# Mutational analysis of a nanobody designed against a Micrarchaeota DNA-binding domain protein

The starting design was a 112-residue nanobody (VHH), modelled against a mostly helical surface of the double-stranded DNA-binding domain protein from Candidatus Micrarchaeota. Every structure and binding outcome described here was computed rather than measured.

Target sequence: MSEEEELEQIKKKKLEAKKANEQLKATLRVALEEGAYNRIMNVAVANEELYLTAAKNVLVYYKRTGRKMNEVDLLSLLRAIKEQTETKTTITFHKK

Starting nanobody sequence: EVQLVESGGGLVQAGGSLRLSCVASGITIGTAIMAWYRQPPGNERDWVATIPPSTTAYADSVKGRFTVSRDNAKNTLYLQMNSLEPEDTATYYCWDFVRDIWGQGTLVTVSS

Here is the predicted structure of the unmutated complex.
């Protein structure tokens, strides 16, 4: 594959990712209460992996329950995802 | 290791009541998003309720008859089932929403 072909593949993948990201944001705005939407958008800036995992779970929650997830429940979701994927090594001085 | 163990199933007459338990280990049930599902004989698992820390959402078929509660000291989720109907006959499972972990189930049989 030539360098030109590789660059074109990269551009195509970037455009598809941008479109998918905008579609996801639009869907999340329907599936989340306002406070929760603002919260997950802050997560998107800080931690893309956590954002995408959380977003998937938000959509499943909405599809199943027919309810928008509020901020309290979103925070519980985010905490559970982090506990599942992290070691127990934490900054303990301020957790409690 | 996360484990969920359901219990409390049995045979009950229509119109009766039964309380199921789901004992959790390896997670703190009070901050988890949990769910109850049921699998009628020969059918797929059906959603019964989703239990976030705030307000529980119920399937239309069980609203007003089933109530979920938690006992954080015992790390246990409960499903109180009232006004049982033969259509409620199923194996009942608790499920950790985020971790995708199922219990082994407890059988409820409602006779007419």
């Amino acid at each position: 594959m030539s360098e030109e072909e590789e660059l074109e593949q990269i551009k195509k993948k970037k455009l598809e990712a941008k479109k998918a990201n905008e579609q996801l944001k639009a869907t999340l705005r329907v599936a989340l209460e306002e406070g929760a939407y603002n919260r997950i958008m802050n997560v998107a800036v800080a931690n893309e992996e956590l954002y995408l995992t959380a977003a998937k779970n938000v959509l499943v929650y909405y599809k199943r329950t027919g309810r928008k997830m509020n901020e309290v429940d979103l925070l519980s979701l985010l905490r559970a995802i982090k506990e599942q994927t992290e070691t127990k090594t934490t900054i303990t001085f301020h957790k409690k | 290791e996360v484990q969920l163990v359901e219990s409390g199933g049995g045979l009950v007459q229509a119109g009766g009541s039964l309380r199921l338990s789901c004992v959790a280990s390896g997670i703190t049930i009070g901050t988890a998003i949990m769910a109850w599902y049921r699998q009628p004989p020969g059918n797929e698992r059906d959603w019964v309720a989703t239990i976030p820390p705030s307000t529980t959402a119920y399937a239309d078929s069980v609203k007003g008859r089933f109530t979920v509660s938690r006992d954080n000291a015992k790390n246990t989720l409960y499903l109180q089932m009232n006004s049982l109907e033969p259509e409620d006959t199923a194996t009942y499972y608790c499920w950790d929403f985020v971790r995708d972990i199922w219990g082994q189930g407890t059988l409820v049989t409602v006779s007419s």

Residues are numbered sequentially along each chain, without an antibody numbering scheme. In the nanobody's CDR2, S54 formed side-chain and backbone hydrogen bonds with target D73, and T56 made a backbone hydrogen bond to target R67. Around them, binder T50 lay against target Y61 and T65, P52 against target D73, P53 against target S76, and A57 against target T65 and R67.

In CDR3, F97 sat among target N57, V60, Y61 and L77, while V98 covered target L77, A80 and I81. Binder R99 formed a salt bridge with target E83 and rested on target Q84. CDR1 supplied a backbone hydrogen bond from T31 to target S76 and a contact between I33 and target L77. From the framework, Y37 hydrogen-bonded to target R64, and W47 lay across target R64 and T65.

## 1. T to D at position 56

Incorporating T to D at position 56 was predicted to reduce affinity sharply relative to the starting design. This CDR2 threonine had made a backbone hydrogen bond to target R67, and the mutant had no reliable binding pose. An acidic residue might seem suited to an arginine partner, but a backbone contact does not mean that the side chains can meet.

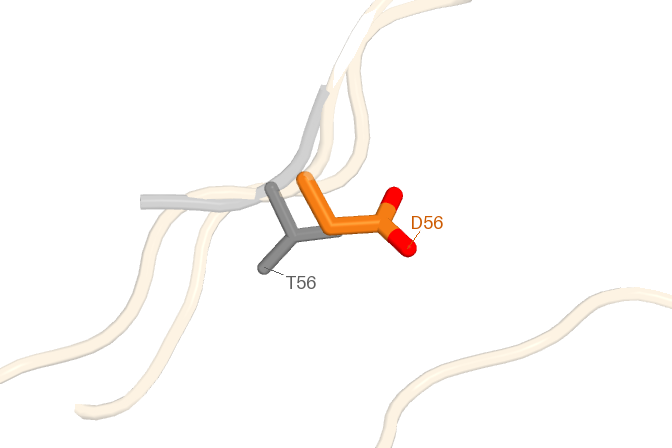
T to D at position 56, with the old side chain gray and the new one orange; target residues, blue in other close-ups, are too distant to appear. Only one of the repeated predictions is pictured each time, with dashes for its possible hydrogen bonds; a bond that most other predictions lack is treated as absent in the text.

## 2. R to P at position 99

Modelling of R to P at position 99 against the target placed it far below the running best. The CDR3 arginine had paired with target E83 and touched target Q84, whereas the mutant could not be placed with confidence. Proline cannot form that salt bridge and also restricts the backbone, either of which may have mattered.

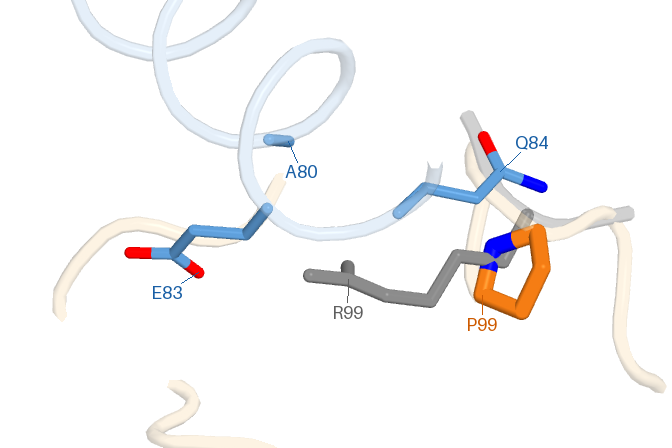
R to P at position 99, overlaid on the earlier pose beside target A80, E83 and Q84.

## 3. T to L at position 56

With T to L at position 56, predicted interaction with the target was strongly disfavoured. No dependable pose remained, although leucine could in principle keep the backbone bond to target R67. Since a charged and a hydrophobic replacement both fared badly, the small, β-branched threonine may have helped to shape CDR2.

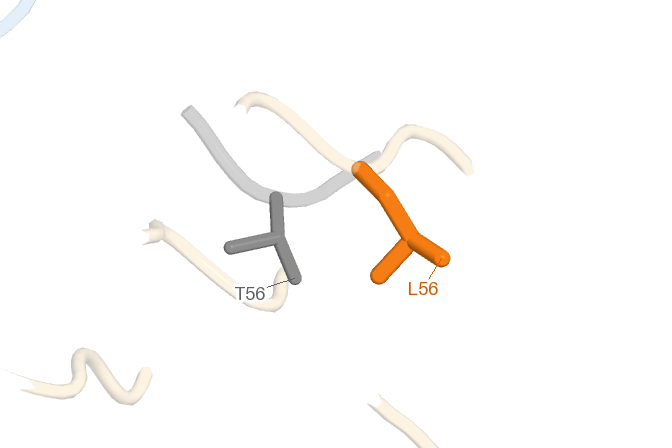
T to L at position 56, with no target residue near enough to be drawn.

## 4. P to W at position 52 and R to G at position 99

The binder was altered by P to W at position 52 and R to G at position 99. Its modelled grip was greatly loosened, and its placement became uncertain. A bulky indole replaced the compact CDR2 ring beside target D73, while glycine removed the CDR3 charge that had paired with target E83. Either change could have accounted for the loss.

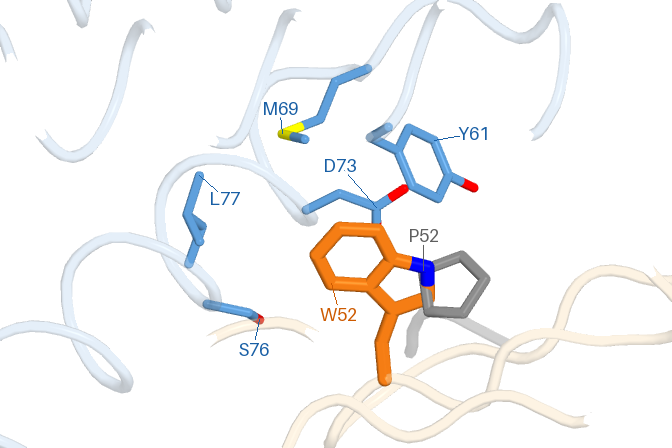
P to W at position 52, with target Y61, M69, D73, S76 and L77.

## 5. V to L at position 98

Incorporating V to L at position 98 was predicted to lower affinity substantially. The CDR3 valine had fitted against the hydrophobic patch of target L77, A80 and I81, but leucine yielded no trustworthy pose. Both residues are aliphatic, so size and branching probably mattered here as well as hydrophobicity.

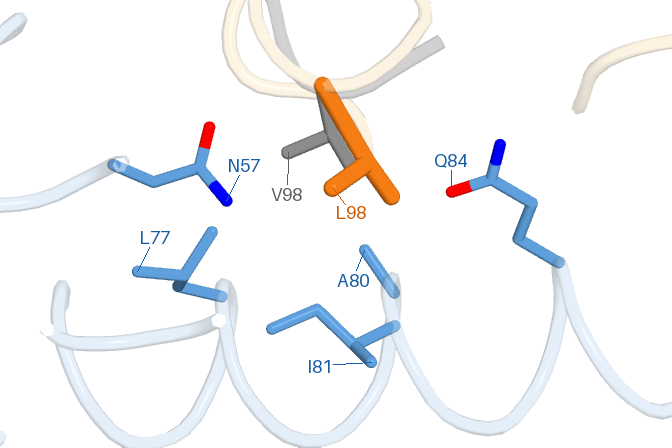
V to L at position 98, with target N57, L77, A80, I81 and Q84.

## 6. T to S at position 31 and I to R at position 33

Modelling of T to S at position 31 with I to R at position 33 placed the mutant well below the running best. These CDR1 positions had contacted target S76 and L77, respectively, and no convincing complex emerged after the change. A long, charged arginine seems a poor partner for a target leucine, although neither mutation was tested alone.

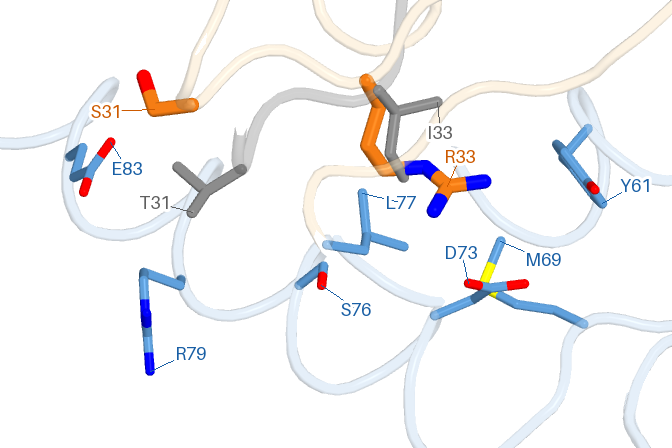
T to S at position 31 and I to R at position 33, with target residues including Y61, D73, S76 and L77.

## 7. S to H at position 54 and F to W at position 97

With S to H at position 54 and F to W at position 97, binding was computed to be heavily disfavoured. Histidine removed the CDR2 hydroxyl bonded to target D73, and tryptophan enlarged the CDR3 ring lying among target N57, V60, Y61 and L77. Crowding at either site was plausible, but the pose was too uncertain to show it.

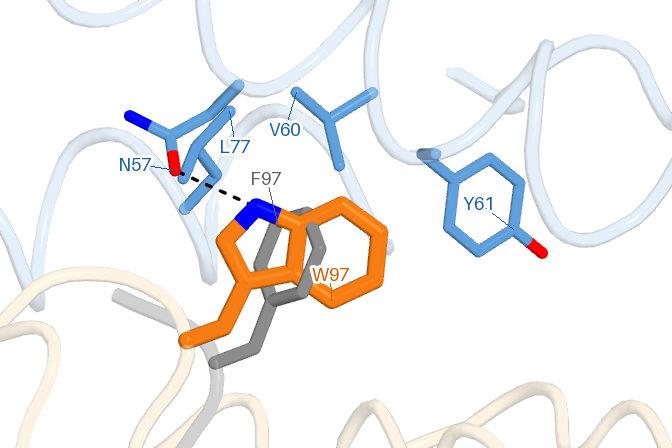
F to W at position 97, with target N57, V60, Y61 and L77.

## 8. P to H at position 53 and V to Y at position 98

The binder received P to H at position 53 and V to Y at position 98. Its predicted hold weakened markedly, leaving no well-defined pose. The proline had rested on target S76 and the valine on target L77, A80 and I81. Larger aromatic side chains may have fitted poorly against this helix, though their separate effects were unresolved.

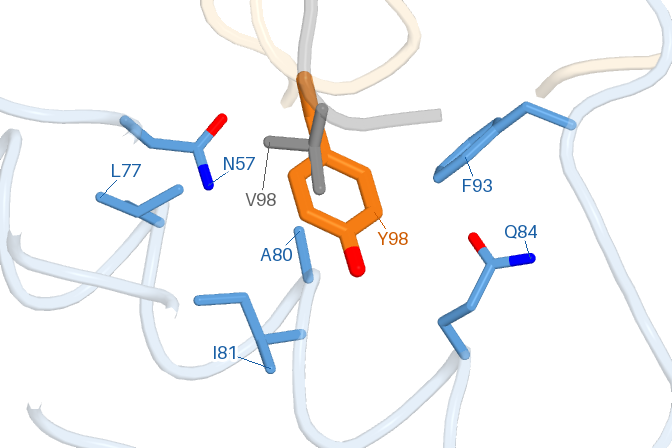
V to Y at position 98, with target residues including L77, A80, I81 and Q84.

## 9. S to Q at position 54 and R to T at position 99

Incorporating S to Q at position 54 and R to T at position 99 was predicted to cut affinity severely. The mutant had no reliable placement, and two polar contacts were at stake. Glutamine may have been too long to reproduce serine's bond to target D73, and neutral threonine could not replace the salt bridge to target E83.

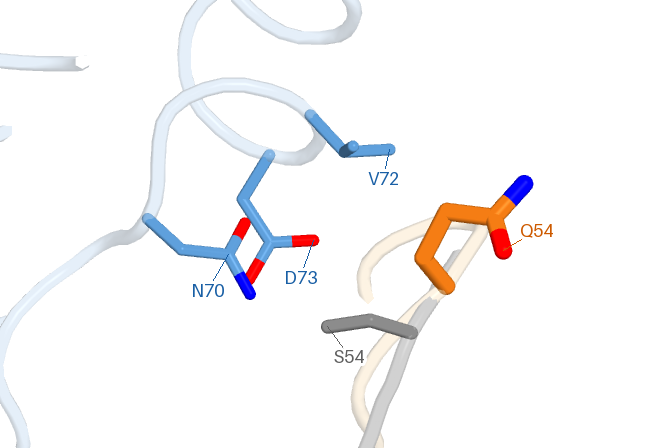
S to Q at position 54, with target N70, V72 and D73.

## 10. P to D at position 53 and S to V at position 54

Modelling of P to D at position 53 with S to V at position 54 ranked the pair far beneath the running best. The original residues had met target S76 and D73, respectively, whereas the mutant's contacts could not be assigned. A new negative charge near target D73 and the loss of its hydroxyl partner were both possible causes.

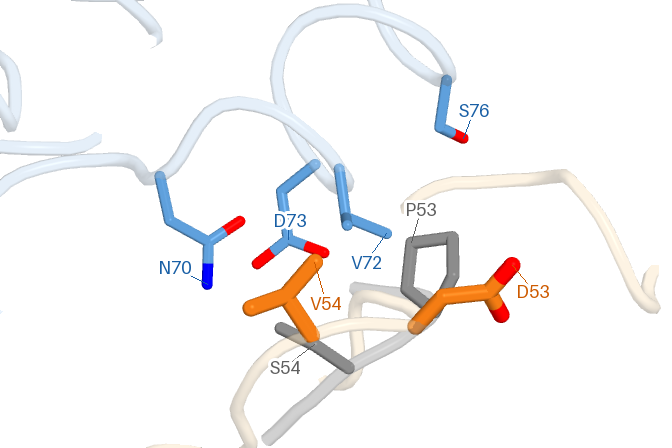
P to D at position 53 and S to V at position 54, overlaid on the earlier pose with target N70, V72, D73 and S76.

## 11. F to Q at position 97

With F to Q at position 97, predicted interaction with the target was strongly favoured, and this mutant became the running best. Phenylalanine had made only packing contacts, with target N57, V60, Y61 and L77. Glutamine gave up the last two, stayed against target V60 and hydrogen-bonded to both the side chain and backbone of target N57. Its amide, which both donates and accepts hydrogen bonds, probably satisfied polar groups that the ring could only cover.

Contacts also shifted in CDR2, where P52 reached target Y61, S54 met target V72 and T55 gained a hydrogen bond to target D73. The backbone bond from binder T31 to target S76 was lost.

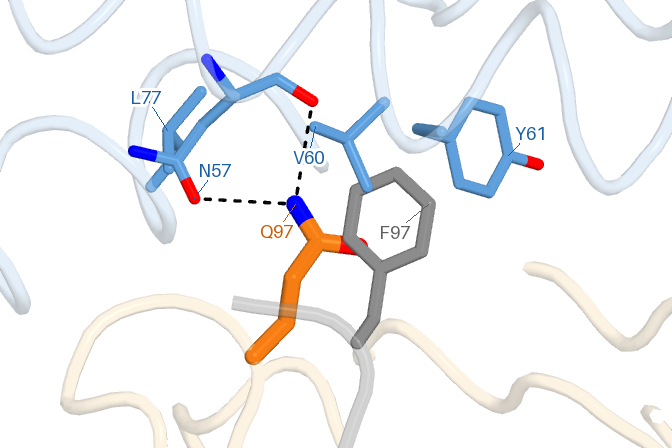
F to Q at position 97, with target N57, V60, Y61 and L77.

## 12. I to L at position 33 and A to S at position 57

The binder, now carrying Q97, was altered by I to L at position 33 and A to S at position 57. Its modelled grip was tightened, and both mutations were carried forward in the new running best.

Binder I33 had lain against target L77, whereas L33 only grazed target Y61 and L77. Binder S57 kept alanine's contact with target T65 but not with target R67. These thinner contacts did not explain the gain. It may have come indirectly through binder T55, which now leaned on target R67 and hydrogen-bonded to target N70, but neither mutation could be credited alone.

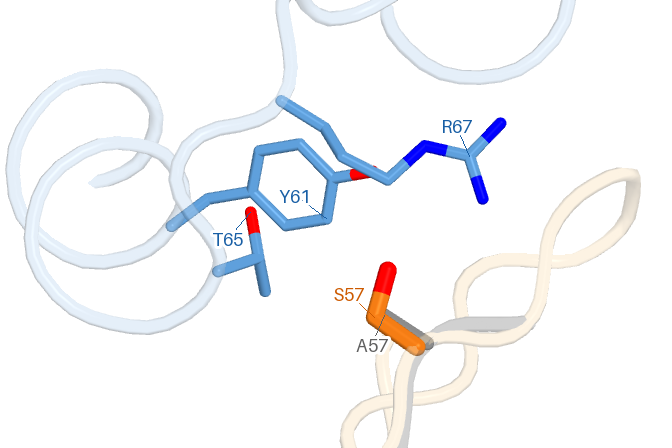
A to S at position 57, with target Y61, T65 and R67.

## 13. S to G at position 54

Incorporating S to G at position 54 was predicted to reduce affinity greatly. In the running best, this serine hydrogen-bonded to target N70 and D73, made a backbone bond to target D73 and touched target V72. Glycine gave no credible pose. As it adds no bulk, the likely cause was the missing hydroxyl or a more flexible loop.

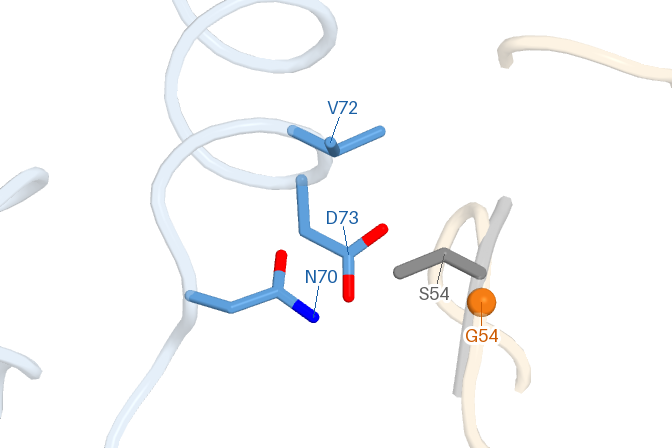
S to G at position 54, overlaid on the earlier pose with target N70, V72 and D73.

## 14. Q to F at position 97

Modelling of Q to F at position 97 placed this reversion far below the running best. It removed the amide that had bonded to target N57, and the binder could no longer be positioned reliably. The predicted preference for glutamine therefore persisted with binder L33 and S57 present.

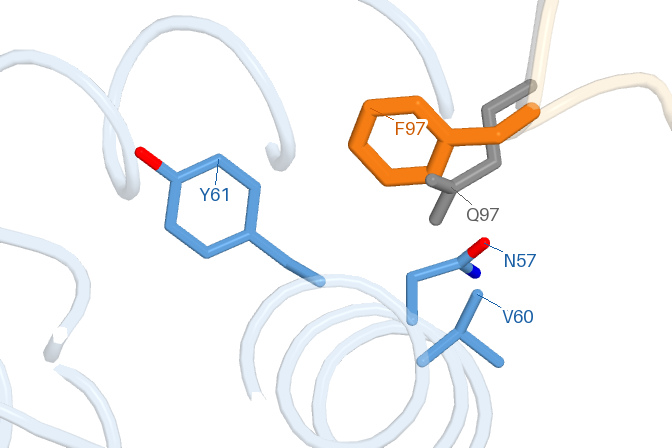
Q to F at position 97, with target N57, V60 and Y61.

## 15. T to N at position 28 and Q to F at position 97

With T to N at position 28 and Q to F at position 97, computed binding was strongly disfavoured and the pose was uncertain. Binder T28, in CDR1, had made no consistent target contact. Removing the glutamine beside target N57 had already produced such a loss on its own, and the added asparagine did not rescue it.

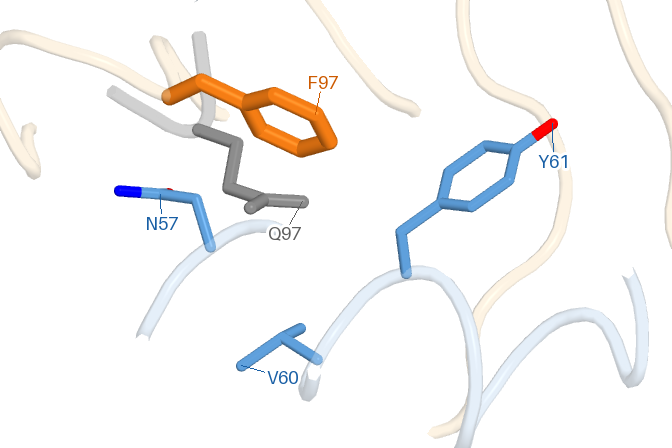
Q to F at position 97 in the double mutant, with target N57, V60 and Y61.

## 16. P to Y at position 52 and P to A at position 53

The binder received P to Y at position 52 and P to A at position 53. Its predicted grip became much weaker, with no settled pose. Binder P52 had contacted target Y61 and D73, and binder P53 had contacted target S76. Consecutive prolines stiffen a loop, so their loss may have disturbed the neighbouring hydrogen bonds, although tyrosine's bulk was another possible cause.

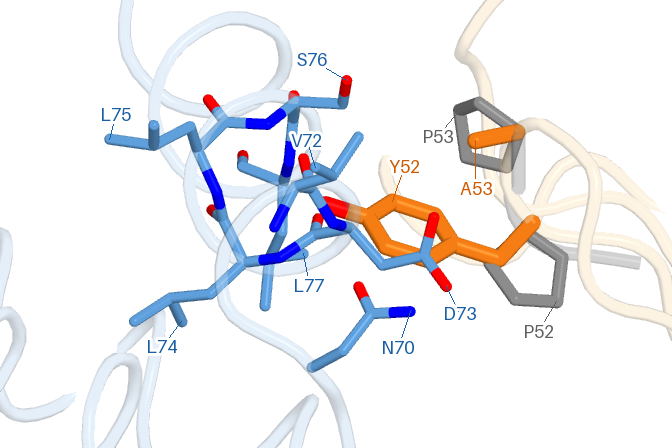
P to Y at position 52 and P to A at position 53, overlaid on the earlier pose with target residues including D73, S76 and L77.

## 17. P to R at position 52 and T to L at position 55

Incorporating P to R at position 52 and T to L at position 55 was predicted to lower affinity steeply, and no reliable complex was obtained. Leucine's side chain could not reproduce threonine's hydrogen bonds to target N70 and D73. Any attraction between the new arginine and target D73 was apparently too little to offset the changes to CDR2.

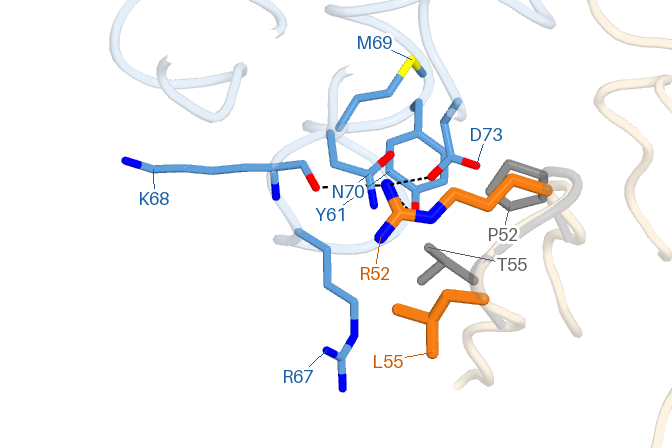
P to R at position 52 and T to L at position 55, with target residues including Y61, R67, N70 and D73.

## 18. S to T at position 54

Modelling of S to T at position 54 placed it about level with the running best, and serine was retained. Threonine preserved the hydrogen bonds to target N70 and D73 and the contact with target V72. Both it and binder P53 gained packing against target D73, without clear benefit. Alongside the glycine result, this suggested that the position needed a small side chain bearing a hydroxyl.

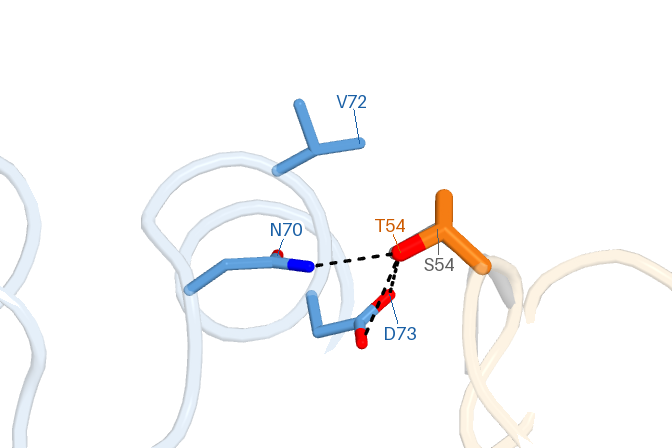
S to T at position 54, with target N70, V72 and D73.

## 19. S to A at position 57 and R to H at position 99

With S to A at position 57 and R to H at position 99, predicted interaction with the target was disfavoured. Histidine, shorter and mostly neutral, still rested on target Q84 but made no salt bridge with target E83. Alanine kept the contact with target T65, while binder T55 lost its contact with target R67. Either loss could have contributed to the decline.

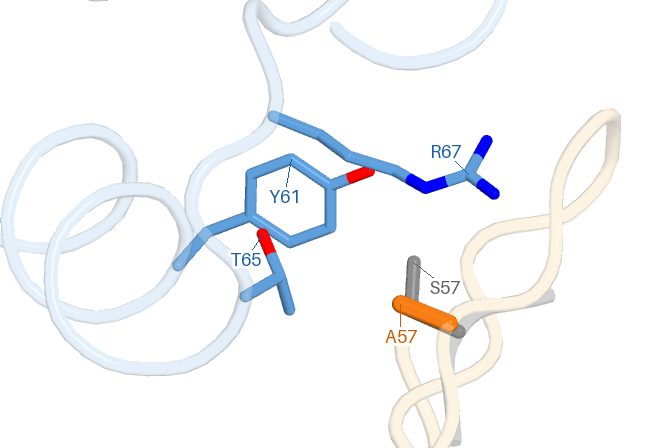
S to A at position 57, with target Y61, T65 and R67.

## Final design

The best design overall was mutant 12, which carried I to L at position 33, A to S at position 57 and F to Q at position 97. It was predicted to bind far better than the starting design, and its interface was modelled with confidence.

Final nanobody sequence: EVQLVESGGGLVQAGGSLRLSCVASGITIGTALMAWYRQPPGNERDWVATIPPSTTSYADSVKGRFTVSRDNAKNTLYLQMNSLEPEDTATYYCWDQVRDIWGQGTLVTVSS

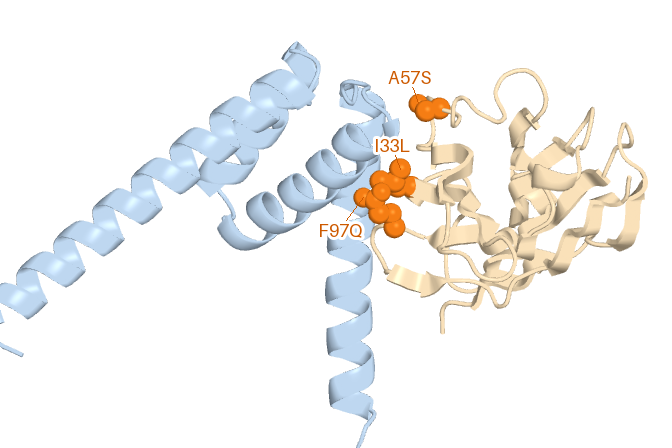
The final complex, with the target pale blue, the binder pale orange and the side chains that differ from the start as orange spheres.

## What the predictions favoured for this target

In CDR3, the predictions favoured glutamine over phenylalanine at position 97, where an amide could hydrogen-bond to target N57. This was the only gain traced to a single mutation. They also favoured a compact valine at position 98 against target A80 and I81, and arginine at position 99 to reach target E83.

In CDR2, the preferred designs surrounded target N70 and D73 with small hydroxyl-bearing residues: serine or threonine at position 54, and threonine at position 55. They kept binder P52, P53 and T56, which probably maintained the loop's shape, although the prolines were changed only in double mutants. Binder L33 and S57 were favoured as a pair. Binder Y37, W47 and T50 together covered target Y61, R64 and T65, but were never varied.

The predictions argued against glycine at position 54, aspartate or leucine at 56, proline at 99 and even the conservative leucine at 98. Double mutants that added bulk at positions 52 to 54 or removed the arginine at 99 also fared poorly. Overall, the models favoured compact side chains against the target's helical surface, with hydrogen-bonding or charged partners for target N57, N70, D73 and E83.